The target was aspartate kinase, or possibly a single domain of it, with the sequence: MSGETNLTTLIRNMSPVLQAGEFVFSTVKNTDNIPREDSIGEFKEQEGVTIILDRKKAEQLNLSYEYIASWITLKIHSSLDAVGLTAIFSTELAKHEISCNVISGYYHDHIFVDKKDENKAISVLKKLSKNYEE

The starting minibinder had the sequence: SRLPEMIRAALEEFKERGVFDDPEKKEEFLREFEEKFPLLDLDEENADFTVRPEAAGKLSSENEKDYFAELYGFLFQFGNRYFFFFFRFKSSQ

A model of the two together, with the target as the first chain:
């Protein structure tokens, strides 16, 4: 079944879930020395490969990072064609001065926020979902 | 408020990814930006923005926060047309 595309339905049913653990964004020239099972996500850029992985694993691999992230998954199955979803939740987080990184997976959107903001981010997203269009 | 810093970080990401160097992406961005945020001037070369002088008095402290938050959301959505994910802040170069 294709993902949901109705924006109101998507927002009201986002179902944000905080994943256990601590995660980091790092960059490497290549992933030859990065065990595939350790990488949660990868994106090839002109300057190198951005990788997302468990903080402790990154430290074991001597990878640098600039912040420790918490991983929030939106459990609703969204379509990549869903216009406006990212703008709405990123705007709401920004009203509370929370920036985020978003990875749109095949099934779900994944939101990474600074760990210090994880509880507030979850609360903001749940309130947005409950009150949308009020 | 940290919203201006958040917006500048997003604009810096756009600059680093070549959005403003691609004529078609730049035109698309500027057209949508000017339509949605007529109270602001964009400085794409320096990854910055300012409130137009003629907009003085149209932005209270409260509606300014909402206006800037909408700009941030717009930048995130625009970036998602071309990138898989969007970094929150970049470290200083």
């Amino acid at each position: 079944m294709s993902g949901e595309t109705n924006l109101t339905t998507l927002i009201r049913n986002m179902s944000p879930v905080l994943q256990a653990g601590e995660f980091v964004f790092s960059t490497v020239k290549n992933t030859d020395n990065i065990p595939r099972e350790d990488s949660i996500g990868e994106f090839k850029e002109q300057e190198g490969v951005t990788i997302i992985l468990d903080r402790k694993k990154a430290e074991q691999l001597n990878l640098s990072y600039e912040y420790i992230a918490s991983w929030i998954t939106l459990k609703i199955h969204s379509s990549l064609d869903a216009v406006g979803l990212t703008a709405i939740f990123s705007t709401e987080l920004a009203k509370h001065e929370i920036s985020c990184n978003v990875i749109s997976g095949y099934y779900h959107d994944h939101i990474f926020v600074d760990k210090k903001d994880e509880n507030k981010a979850i609360s903001v997203l749940k309130k947005l979902s409950k009150n949308y269009e009020e | 408020s940290r919203l201006p810093e958040m917006i500048r970080a997003a604009l810096e990401e756009f600059k680093e990814r070549g959005v403003f160097d691609d004529p078609e992406k730049k035109e698309e961005f500027l057209r949508e930006f000017e339509e949605k945020f007529p109270l602001l001037d964009l400085d794409e070369e320096n990854a910055d923005f300012t409130v137009r002088p003629e907009a003085a008095g149209k932005l209270s402290s409260e509606n300014e926060k909402d206006y800037f938050a909408e700009l941030y959301g717009f930048l995130f959505q625009f970036g998602n047309r071309y990138f898989f994910f969007f970094f929150r802040f970049k470290s200083s170069q």

Every structure and binding outcome described here was predicted by computation, and none was measured.

The first trial, M6K, altered a methionine in the binder's first helix that lay against the target's Ala94, Glu97 and Ser99. The mutant was expected to be a weaker binder, and the starting design remained the reference. No reliable pose emerged, so the lysine's contacts were unknown. A charged side chain may have been a poor substitute for methionine's nonpolar packing, even with Glu97 nearby.

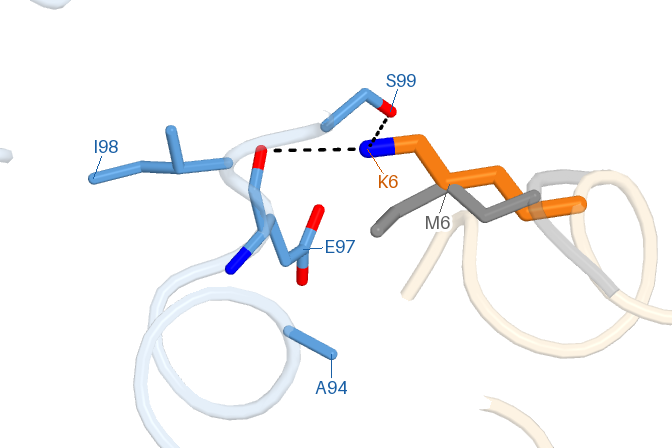
M6K beside the target's Ala94, Glu97 and Ser99, with the old side chain in gray, the new one in orange and target residues in blue. Dashes in these pictures mark polar contacts in a single prediction; the text follows the consensus of the predictions, so the two can differ.

F14L, in the same helix, replaced a phenylalanine that had no consistent contact with the target. This design was predicted to bind more tightly and became the reference. The leucine also stayed clear of the target. Elsewhere, binder Phe89 gained contact with target Val113, and binder Ala69 lost a backbone hydrogen bond to target Thr91. The benefit was presumably indirect, perhaps arising from the binder's internal packing.

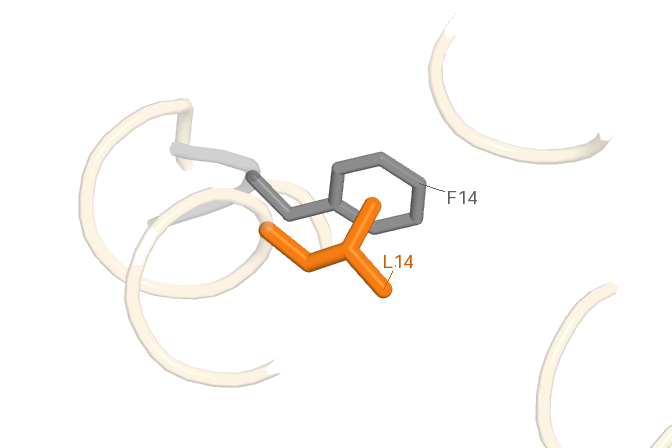
F14L, with no target residue close enough to be drawn.

In the binder's third helix, F76L removed an aromatic ring that rested on the target's Thr86, Ser90, Cys100, Asn101 and Val102. The result was expected to be a much stronger binder, and the mutation was carried forward. Leucine packed only against Ser90, but its neighbors gained hydrogen bonds: binder Tyr72 and Gln77 to the backbones of target Cys100 and Thr86, respectively, and binder Asn80 to target Ser104. The smaller side chain probably let the helix settle where these polar groups could reach their partners.

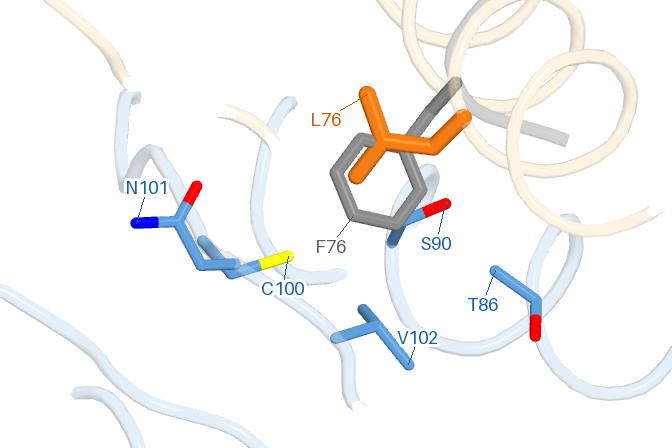
F76L with the target's Thr86, Ser90, Cys100, Asn101 and Val102.

F84P changed a binder loop residue that packed against target Phe43. Predicted binding was about the same, and the reference stood. Proline gave up the aromatic contact but made a main-chain hydrogen bond with target Ser104, while binder Arg2 came near the similarly charged target Lys116. The ring at position 84 appeared dispensable.

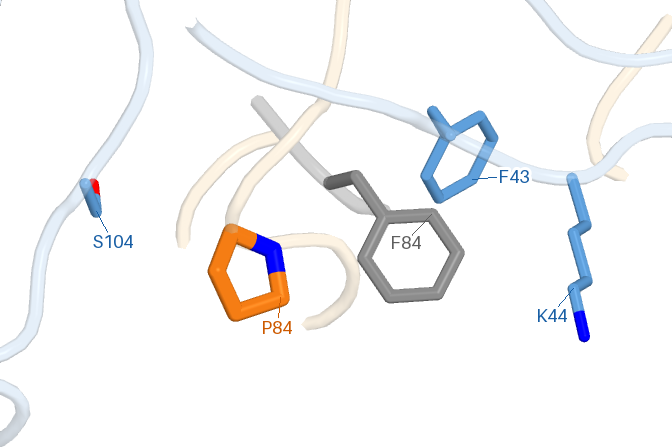
F84P near the target's Phe43, Lys44 and Ser104.

L76I exchanged the leucine lying on target Ser90 for its isomer. The variant was predicted to bind about as tightly as the reference and was not adopted. Isoleucine touched both Ser90 and Val102 of the target, suggesting that a medium aliphatic size mattered more here than the position of the branch.

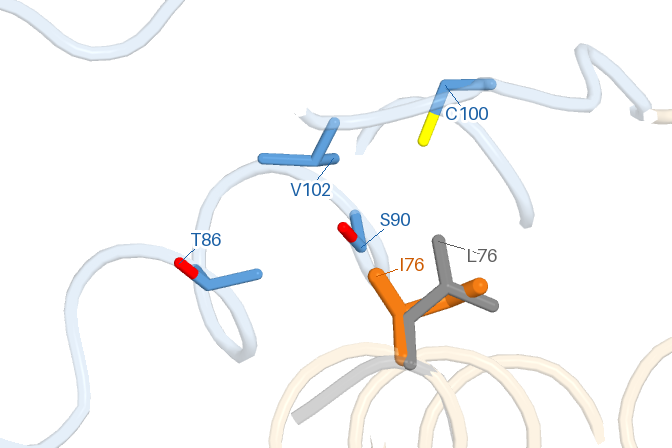
L76I with the target's Thr86, Ser90, Cys100 and Val102.

G73A added a methyl group to the third helix, where glycine only grazed the target's Ala87, Ser90 and Thr91. The mutant was predicted to bind far more weakly and was discarded. Alanine pressed against Ser90 and Thr91. Although binder Asp66 gained a salt bridge to target Lys95, binder Glu70 lost contact with Thr91, and binder Tyr72 lost both its packing on Ser90 and its hydrogen bond to Cys100. Glycine's lack of a side chain had probably allowed the binder and target helices to approach closely.

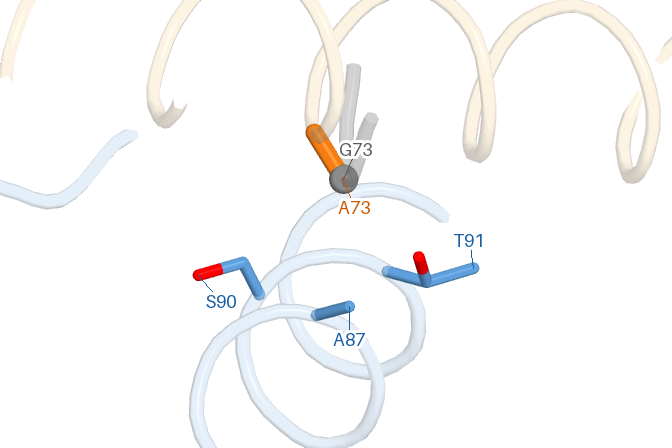
G73A facing the target's Ala87, Ser90 and Thr91.

K90R concerned a lysine in the binder's C-terminal loop that brushed target Glu66. Expected binding was essentially unchanged, so lysine was kept. Arginine found no lasting partner, and binder Phe87 lost a backbone hydrogen bond to target Asn101. The two long, basic side chains seemed interchangeable.

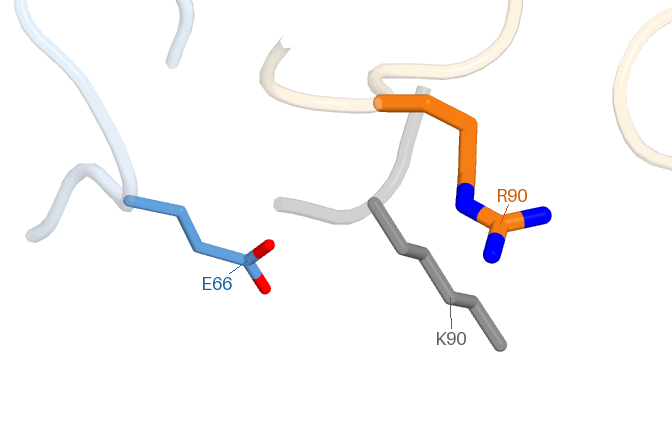
K90R near the target's Glu66.

Near the binder's N-terminus, L3V shortened a side chain that sat on target Ala94. This variant was expected to bind as well as the reference, which was retained. Valine made only glancing contact with Ala94 and Glu97, while binder Lys65 moved from packing on target Lys95 to a salt bridge with Glu97. Either the leucine's packing contributed little or the new ion pair made up for it.

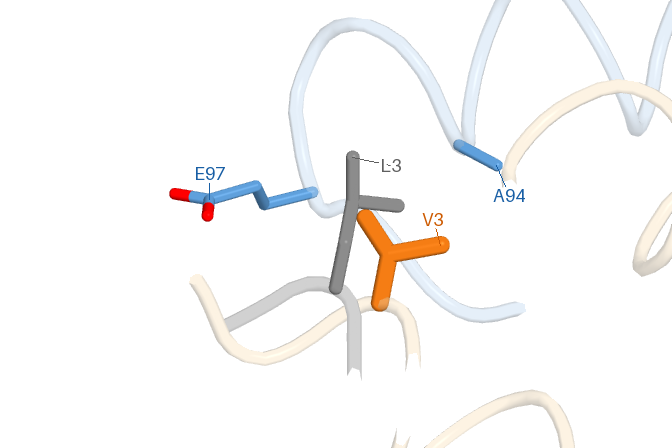
L3V beside the target's Ala94 and Glu97.

R88P replaced an arginine in the binder's C-terminal loop that scarcely reached target Asn101. The new design was expected to be a stronger binder and took over as the reference. Proline itself only skimmed the target's Cys100 and Asn101, and binder Phe87 lost its backbone hydrogen bond to Asn101. However, binder Asn80 now packed against target Thr86, and binder Phe84 gained packing and a main-chain hydrogen bond with target Ser104. Proline restricts backbone rotation and may have held the loop in a shape suited to the target strand.

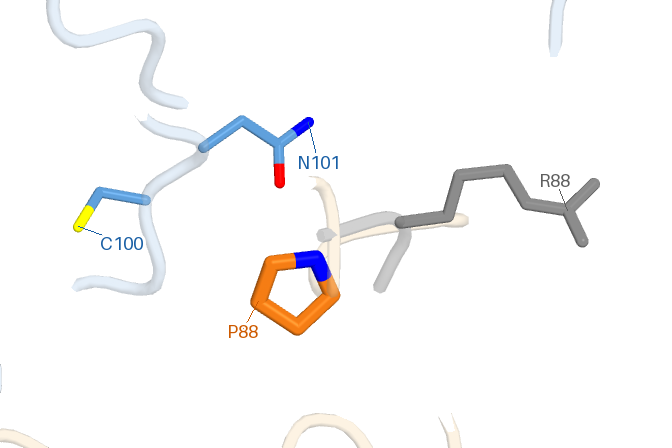
R88P alongside the target's Cys100 and Asn101.

N80Q lengthened a third-helix side chain that packed on target Thr86 and hydrogen-bonded to both Thr86 and Ser104. Predicted binding hardly moved, and asparagine stayed. Glutamine preserved these interactions and added a hydrogen bond to target Asp109. Either amide could apparently serve this hydroxyl-bearing patch, and the extra bond brought no clear benefit.

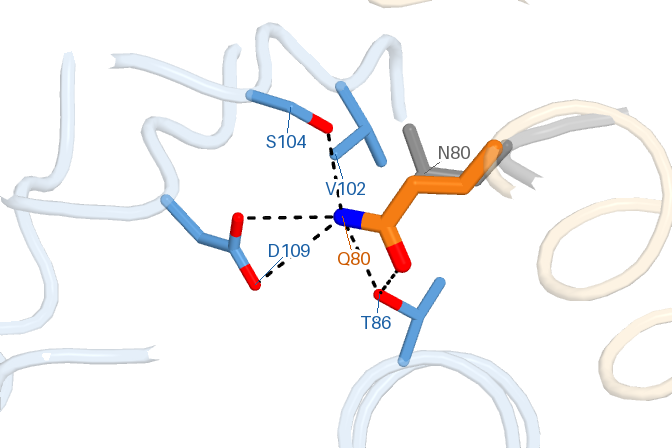
N80Q with the target's Thr86, Val102, Ser104 and Asp109.

R2Y altered a first-helix residue that lay against target Glu97 and bonded to it through the backbone. The mutant was predicted to bind with similar strength and was not carried forward. Tyrosine made the same contacts, implying that they did not require a positive charge.

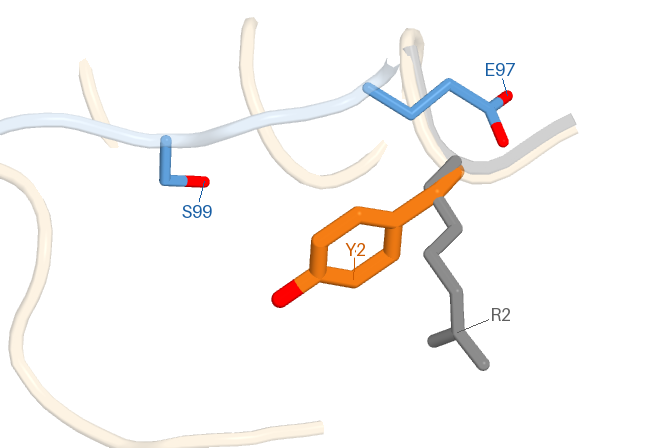
R2Y near the target's Glu97 and Ser99.

S91K put a basic residue in the binder loop where serine had touched target Glu66. Here too, expected binding matched that of the reference, which was kept. Lysine lay against Glu66 without forming a salt bridge, so the opposing charges seemed to offer little advantage.

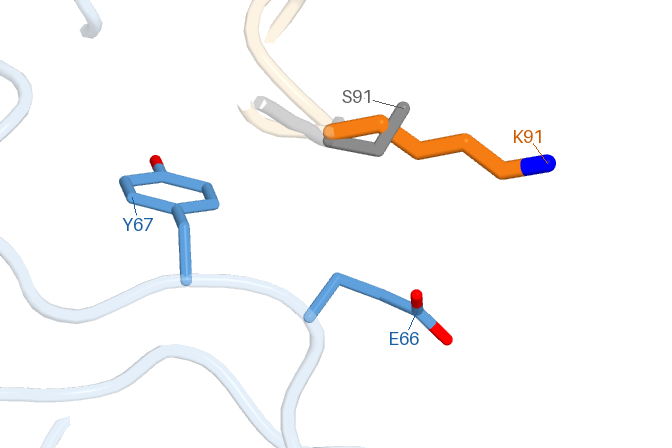
S91K beside the target's Glu66 and Tyr67.

K90A truncated the binder lysine that lightly touched the target's Glu66 and Tyr67. This design was predicted to bind more weakly and was set aside. Alanine grazed Tyr67 and Ser99, and other loop residues lost their hold: binder Phe84 and Phe87 no longer packed on target Ser104 and Thr50, respectively, and binder Phe89 lost its backbone hydrogen bond to Tyr67. Since arginine had been tolerated, length or positive charge at this position may have helped to place the loop.

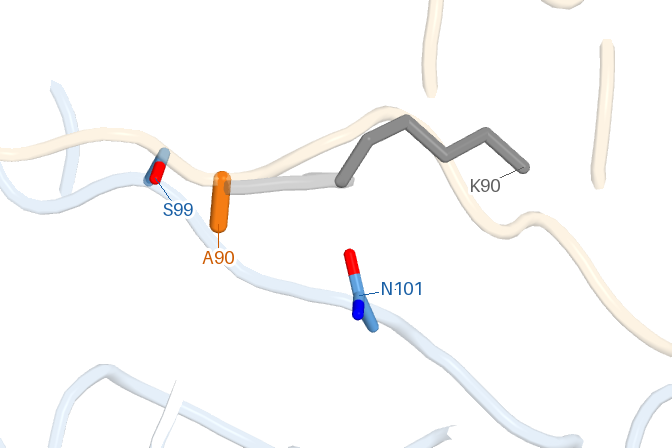
K90A near the target's Ser99 and Asn101, with the old binder superimposed on the new pose.

P88L substituted leucine for the binder proline at the edge of target Cys100 and Asn101. A weaker binder was expected to result, so proline was retained. Leucine formed a backbone hydrogen bond to Asn101, but binder Phe89 and Ser92 lost their contacts with target Asp114, and binder Ser91 left target Glu66. Proline's advantage over both leucine and arginine supported a role in shaping the loop.

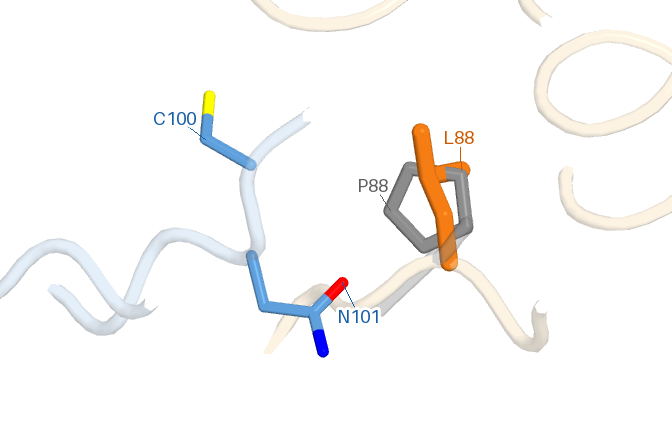
P88L alongside the target's Cys100 and Asn101.

A69V enlarged a third-helix residue that packed against the target's Ala94 and Lys95. The mutant was expected to be a much weaker binder and was rejected. Valine kept those contacts and also reached target Thr91, which binder Glu70 no longer touched. As at position 73, one turn along the helix, added bulk probably disturbed a close fit.

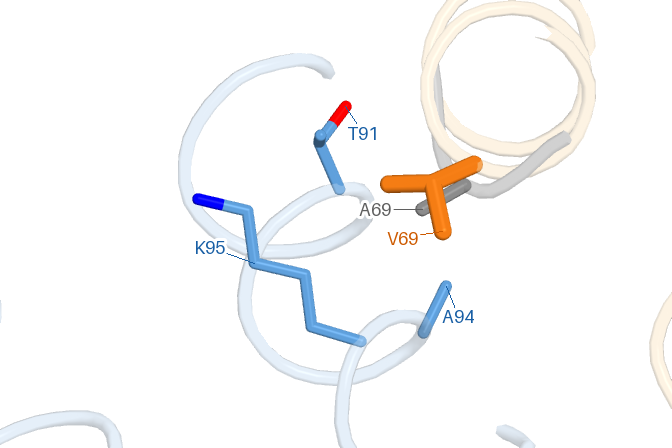
A69V facing the target's Thr91, Ala94 and Lys95.

F84W enlarged the ring of the binder loop residue that packed on target Ser104 and shared a main-chain hydrogen bond with it. Binding was predicted to be comparable, leaving the reference in place. Tryptophan kept the hydrogen bond and packed instead on the target's Phe43 and Ile103. Together with the proline variant, this suggested that side-chain identity mattered little here.

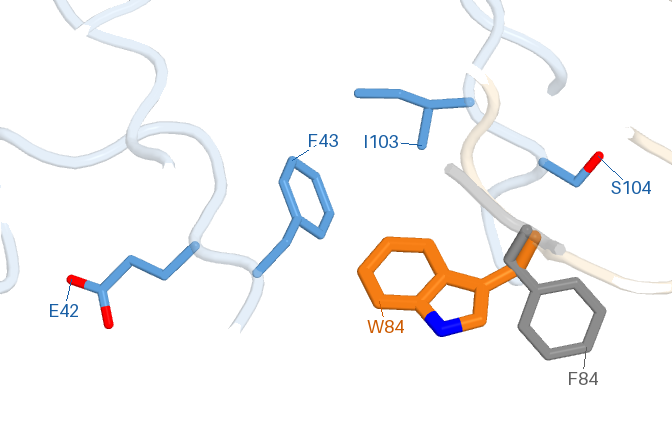
F84W with the target's Glu42, Phe43, Ile103 and Ser104.

F89I changed a binder loop residue that packed on the target's Tyr67, Ser99 and Asp114 and made backbone hydrogen bonds to Tyr67 and Asn101. The variant was expected to be neither stronger nor weaker as a binder and was not adopted. Isoleucine packed on Tyr67, Ser99, Cys100 and Asn101 and kept the bond to Asn101, but lost the bond to Tyr67 and the contact with Asp114. An aliphatic group could apparently cover this surface about as well as a ring.

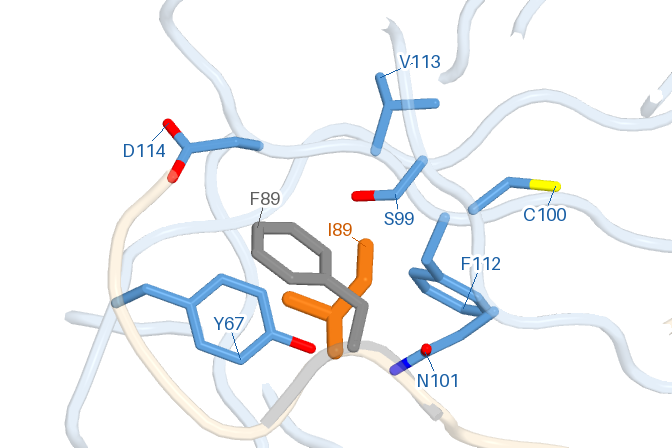
F89I with the target's Tyr67, Ser99, Cys100, Asn101 and Asp114.

The best design overall, F14L/F76L/R88P, had a confidently modelled interface and was predicted to bind far more tightly than the starting design. Its sequence was: SRLPEMIRAALEELKERGVFDDPEKKEEFLREFEEKFPLLDLDEENADFTVRPEAAGKLSSENEKDYFAELYGFLLQFGNRYFFFFFPFKSSQ

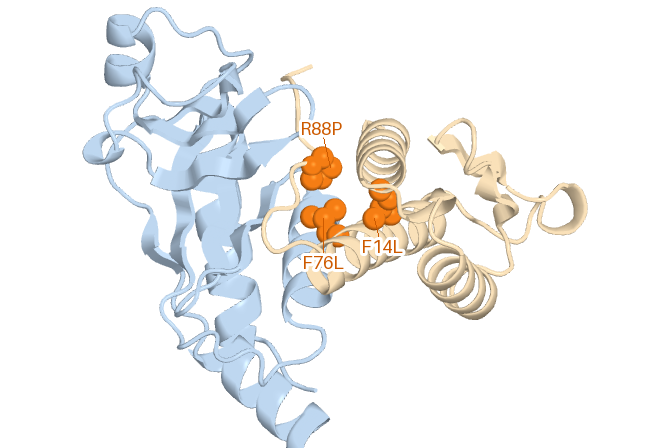
The whole final complex, with the target in pale blue, the binder in pale orange and side chains that differ from the start as orange spheres.

The predictions favored a binder whose third helix lay close against the target helix running from Thr86 to Lys95. This called for small residues at binder Ala69 and Gly73 and a medium aliphatic side chain, leucine or isoleucine, at position 76. Around them, binder Tyr72, Gln77 and an amide at position 80 supplied hydrogen bonds to the target's Cys100, Thr86, Ala87 and Ser104. In the first helix, methionine was preferred to lysine at position 6, and leucine to phenylalanine at position 14, away from the interface.

Along the target strand from Asn101 to Ser104, the predictions favored a binder loop with main-chain hydrogen bonds, proline at position 88 and a long basic residue at 90, with either phenylalanine or isoleucine at 89. Binder Phe85 and Phe87 covered a largely hydrophobic patch formed by the target's Phe25, Phe43, Thr50, Ile52 and Ile103, although neither was varied. Binder positions 2, 3, 84 and 91 tolerated the substitutions tried. The changes to avoid, by these predictions, were added bulk at 69 or 73, an aromatic ring at 76, lysine at 6, loss of the proline at 88 and truncation at 90.